Scientist: The target is an acyl carrier protein from Streptosporangiaceae: MDESRASIAAVISCTVAQVTGRESPREDPHLNLLDDFGVDSLALLEVVEILEKRFQVTIPDEDTGQMRTLGDLMSVLQRLTDPTSLRHR

The starting nanobody, numbered sequentially along its chain, is: EVQLVESGGGLVQPGGSLRLSCAASGYTSSIRITGWYRQAPGKGREFVAAILRSGRAGYADSVKGRFTISRDNSKNTVYLQMNSLRAEDTAVYYCAARVRNERSTTYWGQGTQVTVSS

Structure prediction before any mutation:
């Protein structure tokens, strides 16, 4: 659980850095993907595709369209990869 | 470095259709994603649609079901098919692309005007 969350945050930071060419972001869930990391709509689609392949999940288009912060991205991945989230809900 | 040239804009009646083209030149093999933004007078630039190298496409909610993005790799060209056009779609449409290993750089075209008027 805690290891999985830390791993998710690290992979997100690496992925954002890879896509944007910037330094890996601080793991502050309130930081804005666009304003603080330069993740515009094009970059977000790239980040999402990389993360889907890495975590072997499908991120719904609705979630992608509503993501604004690092915390939003972390929360979606935590939900999709959390064993307790996979129980019929 | 990549150059993008838009074409296909024009005047159309509500309910009509237009197809925009974005022709890419330069280091086009390094393009990871190409997309369209639009900007109406007095408003901010709004995401419209994008297509990844993989072929996956994404759309703004306001255009889903009406607009289709596609790519012809043999021509290094991305298309935006716009159907069921509305007055609200009136804007300058910009092609944008991101390339591998470039820091925070989005390449932009010069824009093509789309006007939907009754």
């Amino acid at each position: 659980m805690d290891e999985s969350r830390a791993s998710i945050a690290a992979v997100i930071s690496c992925t954002v850095a890879q896509v944007t060419g910037r330094e890996s972001p601080r793991e502050d869930p309130h930081l804005n993907l666009l304003d603080d990391f330069g993740v515009d709509s094009l970059a977000l689609l790239e980040v999402v595709e990389i993360l889907e392949k890495r975590f072997q999940v499908t991120i719904p288009d609705e979630d992608t369209g509503q993501m604004r912060t690092l915390g939003d991205l972390m929360s979606v991945l935590q939900r999709l990869t959390d064993p307790t989230s996979l129980r019929h809900r | 470095e990549v150059q993008l040239v838009e074409s296909g804009g024009g005047l159309v009646q509500p309910g009509g259709s237009l197809r925009l083209s974005c022709a890419a030149s330069g280091y086009t093999s390094s393009i990871r994603i190409t997309g369209w933004y639009r900007q109406a007078p007095g408003k901010g630039r709004e995401f419209v649609a994008a297509i990844l190298r993989s072929g996956r496409a994404g759309y703004a909610d306001s255009v889903k079901g009406r607009f289709t993005i596609s790519r012809d790799n043999s021509k290094n060209t991305v298309y935006l098919q716009m159907n069921s056009l509305r007055a609200e779609d009136t804007a300058v449409y910009y092609c944008a692309a991101r390339v591998r290993n470039e820091r925070s750089t989005t390449y932009w075209g010069q824009g093509t005007q789309v006007t939907v008027s009754s």

Colleague: Every structure and outcome here is predicted, and none is measured.

Scientist: What does A50V+L52F do to the nanobody?

Colleague: A50 rests against target L42, and L52 against target L45, E46 and E49. The candidate scores about level with the start, which remains the incumbent. V50 shifts to target L45, and F52 keeps L45 and E49. Binder Y37 gains a hydrogen bond to target S41 while binder R56 loses its salt bridge to target D61, so gains and losses may cancel.

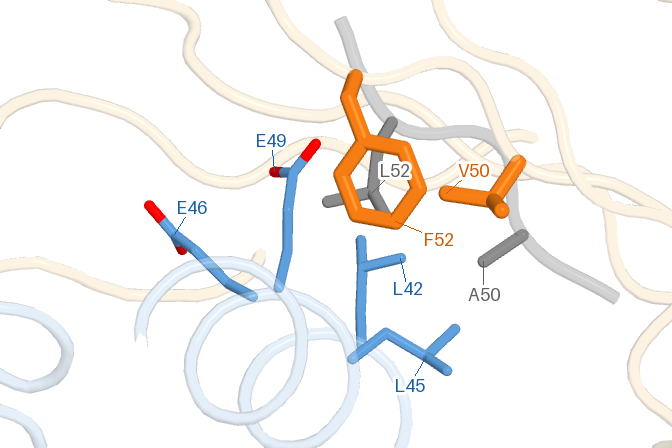
A50V+L52F beside target L42, L45, E46 and E49, with old side chains gray, new ones orange and target residues blue. Here and below, any dashes link polar atoms that lie close in one sampled model; some don't hold up in repeat predictions, and the text doesn't count them.

Scientist: And I33V+R56S?

Colleague: I33 in CDR1 contacts target L42, L45 and E46, while R56 in CDR2 pairs with target E52 and D61. This scores below the incumbent, with no reliable pose. Serine has neither arginine's reach nor its charge, which may matter beside those acids.

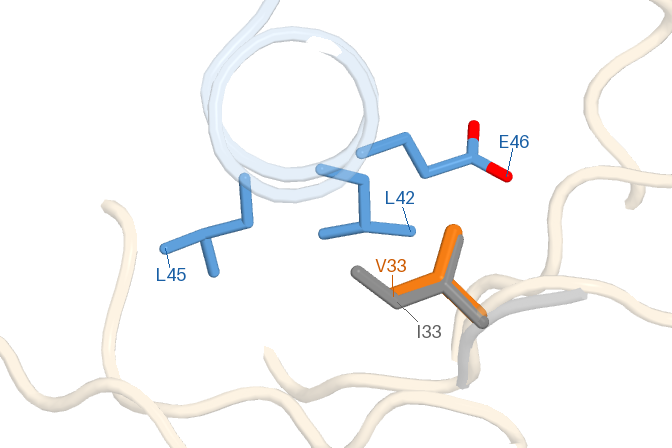
I33V overlaid on the incumbent's pose, with target L42, L45 and E46.

Scientist: What about A97L+E102Q in CDR3?

Colleague: A97 grazes target L42, and E102 has no lasting contact. The pair scores below the incumbent and cannot be placed confidently. Such sparse contacts leave the drop unexplained.

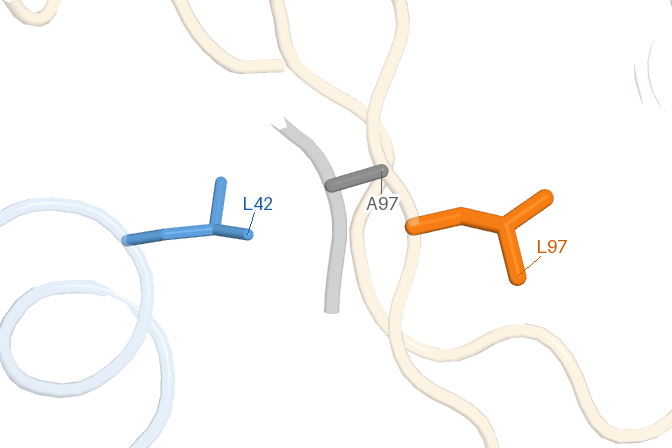
A97L beside target L42.

Scientist: How does L52I+R56T fare?

Colleague: L52 lies along the target helix at L45, E46 and E49, and R56 bridges to target E52 and D61. The candidate scores far below the incumbent, and its pose is uncertain. Losing the charge while reshaping the neighboring hydrophobic contact probably unsettles CDR2.

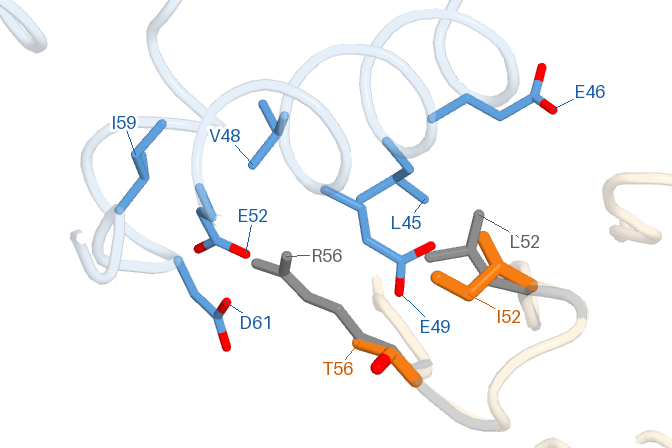
L52I+R56T overlaid on the incumbent's pose, with target L45, E49, E52 and D61.

Scientist: And I33V+N101E?

Colleague: I33 spans target L42, L45 and E46, while N101 in CDR3 has no stable partner. This scores above the incumbent and replaces it. V33 keeps only target L42 and E101 makes no steady contact, so the contacts don't explain the gain. Since valine is tolerated here, R56S looks the likelier liability in I33V+R56S.

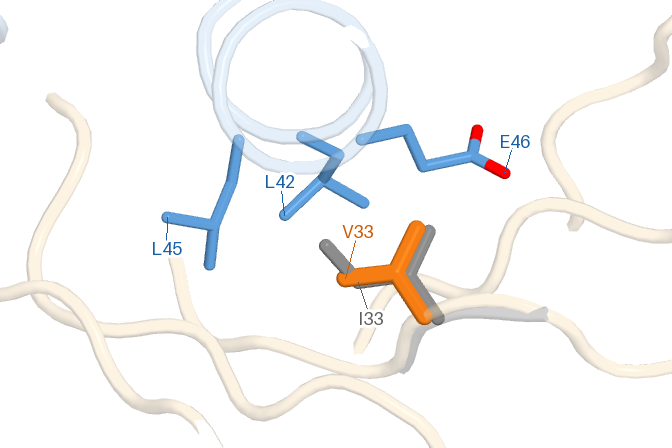
I33V beside target L42, L45 and E46.

Scientist: From there, what does G35L+S54K+T106L do?

Colleague: G35 brushes target L42, S54 hydrogen-bonds to target E49, and T106 has no steady contact. The candidate scores far below the incumbent, without a dependable pose. Leucine may not fit where glycine sits, and lysine may be too long to replace serine's bond.

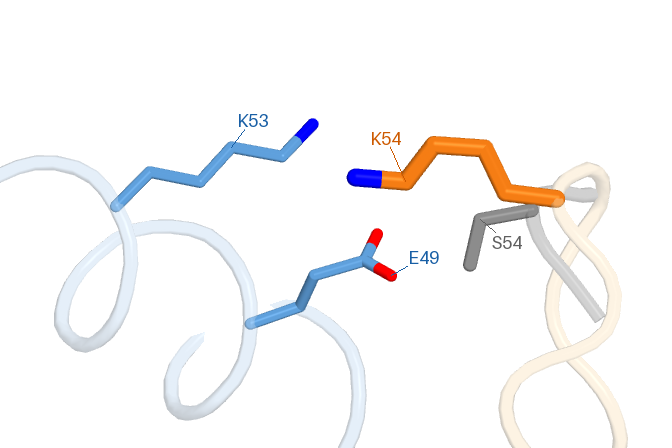
S54K overlaid on the incumbent's pose, with target E49 and K53.

Scientist: What about R56Q+G58T?

Colleague: R56 now lies across target L45 and E49, pairs with E52 and bonds to the I59 backbone. Binder G58 skims target L45. The result scores below the incumbent. The nanobody sits differently, with Q56 bonding to the backbone of target G65 and T58 to target S41. Arginine may help fix the original orientation.

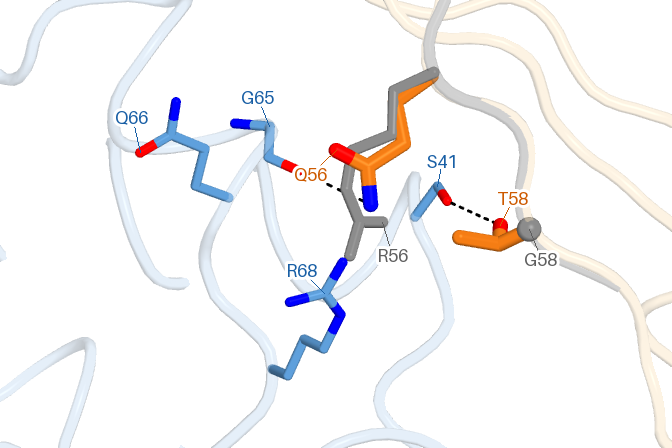
R56Q+G58T with target S41 and G65, the old binder overlaid on the new pose.

Scientist: And R56L+R98H?

Colleague: R56 pairs with target E52. R98 in CDR3 pairs with target E46, bonds to the V19 backbone and leans on L42 and A43. Together the substitutions score far below the incumbent. No clear pose emerges, plausibly because both loops give up a positive charge facing an acidic helix.

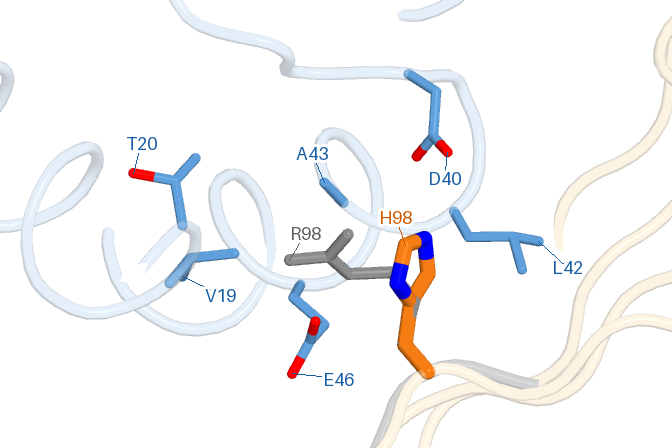
R98H overlaid on the incumbent's pose, with target V19, L42, A43 and E46.

Scientist: What happens with S54I+R56Y+R98P?

Colleague: S54, R56 and R98 engage target E49, E52 and E46, respectively. This candidate scores far below the incumbent and has no trustworthy placement. Lost polar partners are a likely cause, and proline may also distort CDR3.

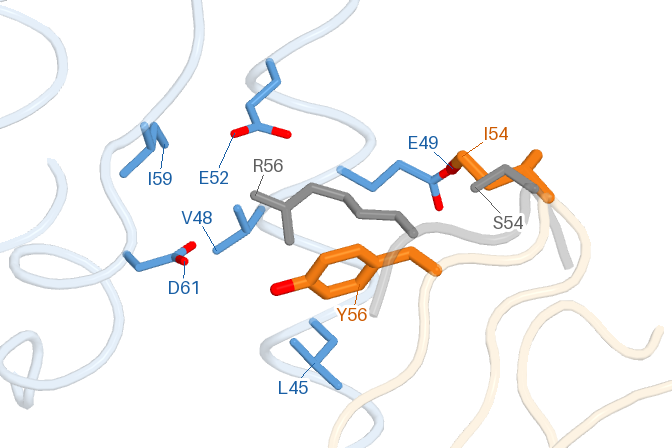
S54I and R56Y beside target L45, E49, E52 and D61.

Scientist: And A50W+S54H+R56H, all in CDR2?

Colleague: A50 meets target L42, while S54 and R56 hold target E49 and E52. The trio scores far below the incumbent, with its pose unresolved. Tryptophan may crowd the interface, and mostly neutral histidine is a poor stand-in for arginine.

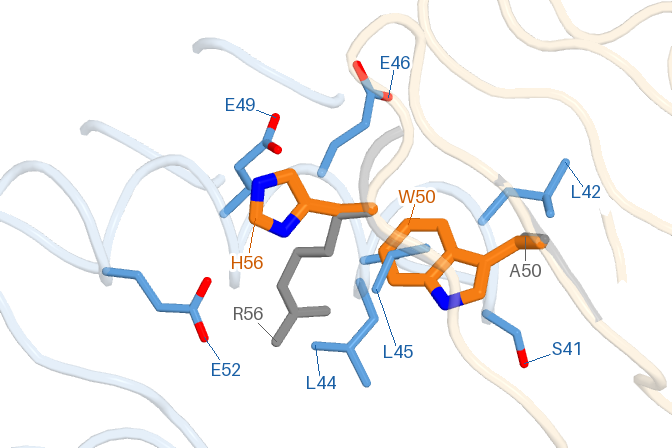
A50W and R56H overlaid on the incumbent's pose, with target L42, L45, E49 and E52.

Scientist: How about G35T+E102M+S104R?

Colleague: G35 lightly touches target L42, and E102 has no steady partner. S104 bonds to the backbone of target V19 and rests on T20. This scores far below the incumbent, with no convincing pose. Binder positions 35 and 104 may lack room for larger side chains.

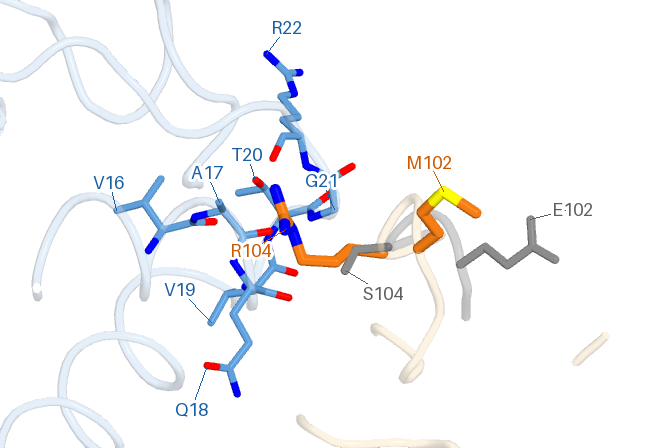
E102M and S104R overlaid on the incumbent's pose, with target V19, T20 and G21.

Scientist: What does G58K+R98F do?

Colleague: G58 hardly reaches target L45, while R98 contacts target V19, L42, A43 and E46. The candidate scores above the incumbent and takes its place. K58 lies against target L45 and forms a salt bridge with D61, and F98 covers target V19, L42 and A43. Binder R100 now pairs with target E46, and binder Y37 bonds to target S41. The ring probably suits that nonpolar patch while another arginine serves the acid, though neither substitution can be credited alone.

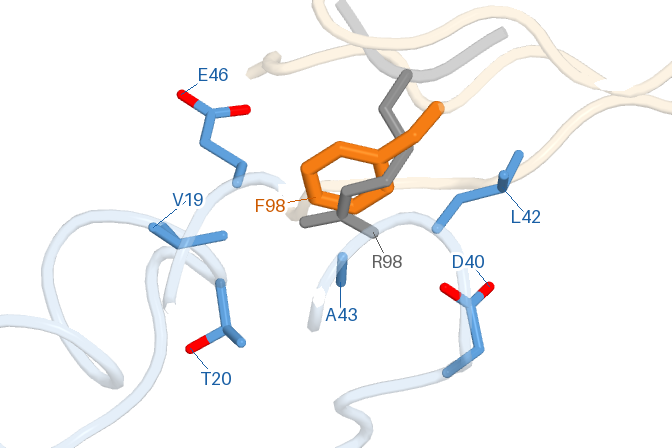
R98F beside target V19, L42, A43 and E46.

Scientist: On that background, what about V33W+R100K?

Colleague: V33 touches target L42, and R100 meets target Q18 as well as E46. The pair scores far below the incumbent and yields no reliable pose. Tryptophan may be too bulky, and lysine may not reproduce arginine's bonding geometry.

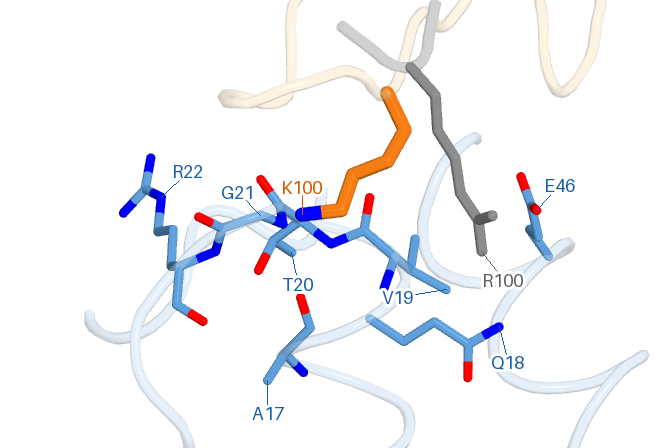
R100K overlaid on the incumbent's pose, with target Q18, V19 and E46.

Scientist: And S104Y+T106K?

Colleague: S104 hydrogen-bonds to the target backbone at V19 and T20, and T106 now bonds to target D40. This scores below the incumbent. Y104 contacts target Q18 and V19 and bonds to E46, while K106 forms a salt bridge with target D40. These gains apparently fail to offset losing the backbone bonds, binder Y37's bond to target S41 and binder K64's bridge to target D61.

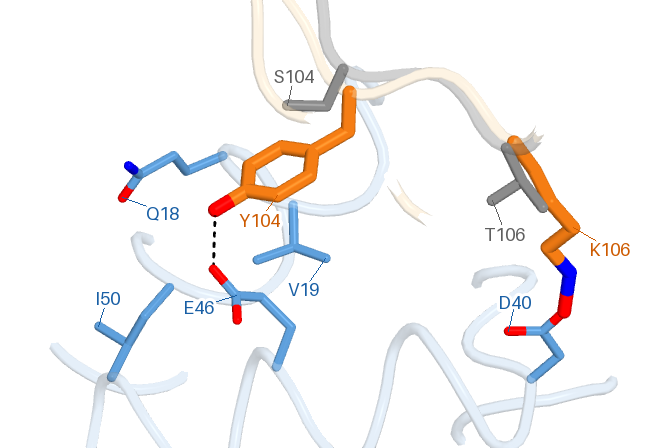
S104Y+T106K with target Q18, V19, D40 and E46, the old binder overlaid on the new pose.

Scientist: What of V33A+E102R+T106A?

Colleague: V33 sits against target L42, E102 grazes target G21, and T106 bonds to target D40. The candidate scores far below the incumbent, with no settled pose. The alanines remove hydrophobic surface and a hydroxyl, either of which could matter, as could the charge reversal.

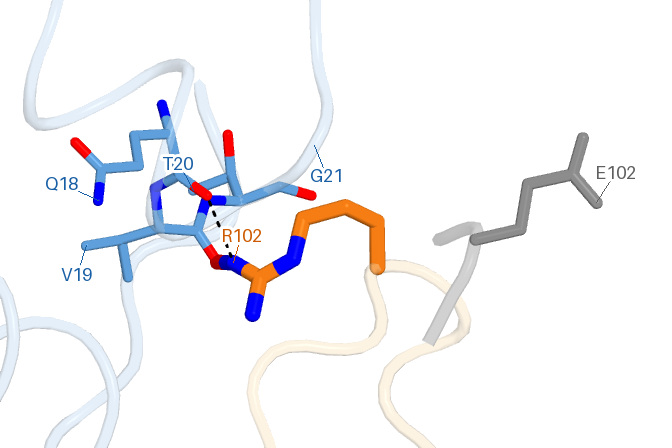
E102R beside target Q18, V19, T20 and G21.

Scientist: And A50S+S104A?

Colleague: A50 brushes target L42 and L45, and S104 holds the target backbone at V19 and T20. This scores far below the incumbent. S50 keeps the light contacts, but A104 rests on target T20 without either hydrogen bond, and binder F47 leaves target L45. The S104 hydroxyl may help align CDR3, although added polarity at position 50 could also hurt.

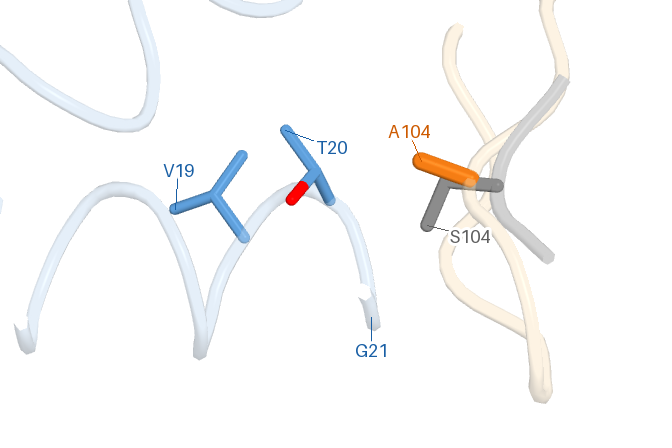
S104A beside target V19, T20 and G21.

Scientist: How does S30G+Y59F+R103I do?

Colleague: S30 has no steady contact, Y59 skims target D61, and R103 skims target T20. Scoring above the incumbent, this candidate succeeds it. G30 and F59 make no lasting contact, I103 grazes target T20, G21 and R22, and binder R100 gains contact with target V19. CDR3 may settle better, but the contacts explain little.

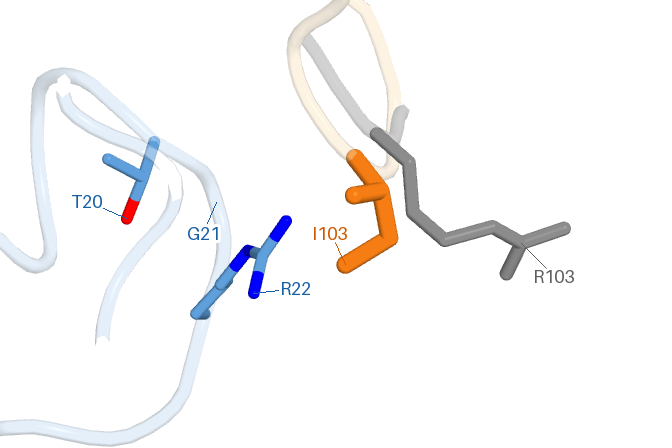
R103I beside target T20, G21 and R22.

Scientist: And K58T+F98Y?

Colleague: K58 contacts target L45 and D61, and F98 covers target V19, L42 and A43. The pair scores below the incumbent. Y98 keeps those contacts and adds a bond to the target V19 backbone, while binder R100 loses its contact there. T58 retains target L45 but lacks the D61 salt bridge, a plausible cost.

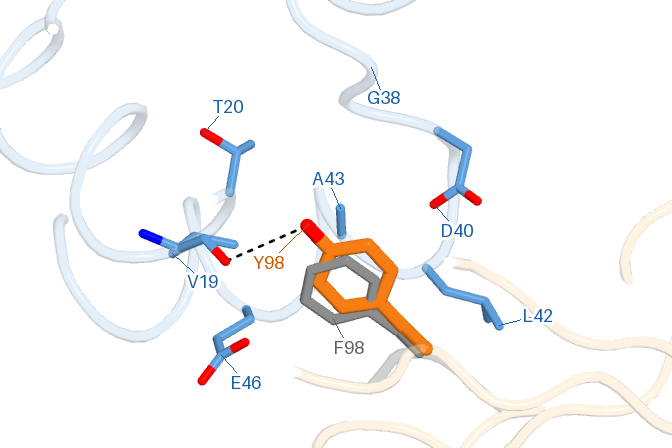
F98Y beside target V19, L42 and A43.

Scientist: Which design is best overall?

Colleague: The one carrying S30G+I33V+G58K+Y59F+R98F+N101E+R103I, which scores far above the start and has a confidently predicted interface: EVQLVESGGGLVQPGGSLRLSCAASGYTSGIRVTGWYRQAPGKGREFVAAILRSGRAKFADSVKGRFTISRDNSKNTVYLQMNSLRAEDTAVYYCAAFVREEISTTYWGQGTQVTVSS

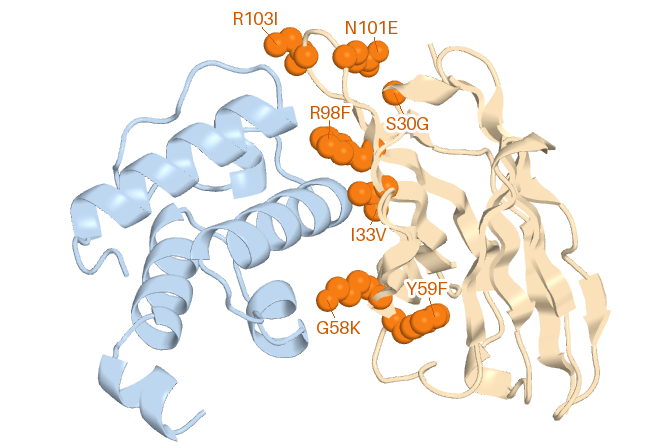
The final complex, with the target pale blue, the binder pale orange and side chains that differ from the start as orange spheres.

Scientist: What does this target want from a binder?

Colleague: The predictions favor a hydrophobic center, with binder V33, F47, L52 and F98 covering target V19, L42, A43 and L45. Around it they favor long, positive side chains: R32 and R100 for target E46, R56 for target E52, and K58 and K64 for target D61. Hydroxyl-bearing residues complete the modelled interface, with Y37 bonding to target S41, S54 to target E49, S104 to the target backbone at V19 and T20, and T106 to target D40.

They disfavor replacing binder R56 or S104, putting tryptophan at 33 or 50, and enlarging G35, though each warning rests on combined substitutions. Trading a charge for an aromatic ring looks favorable at position 98, where the surface is nonpolar and another residue can take over the salt bridge.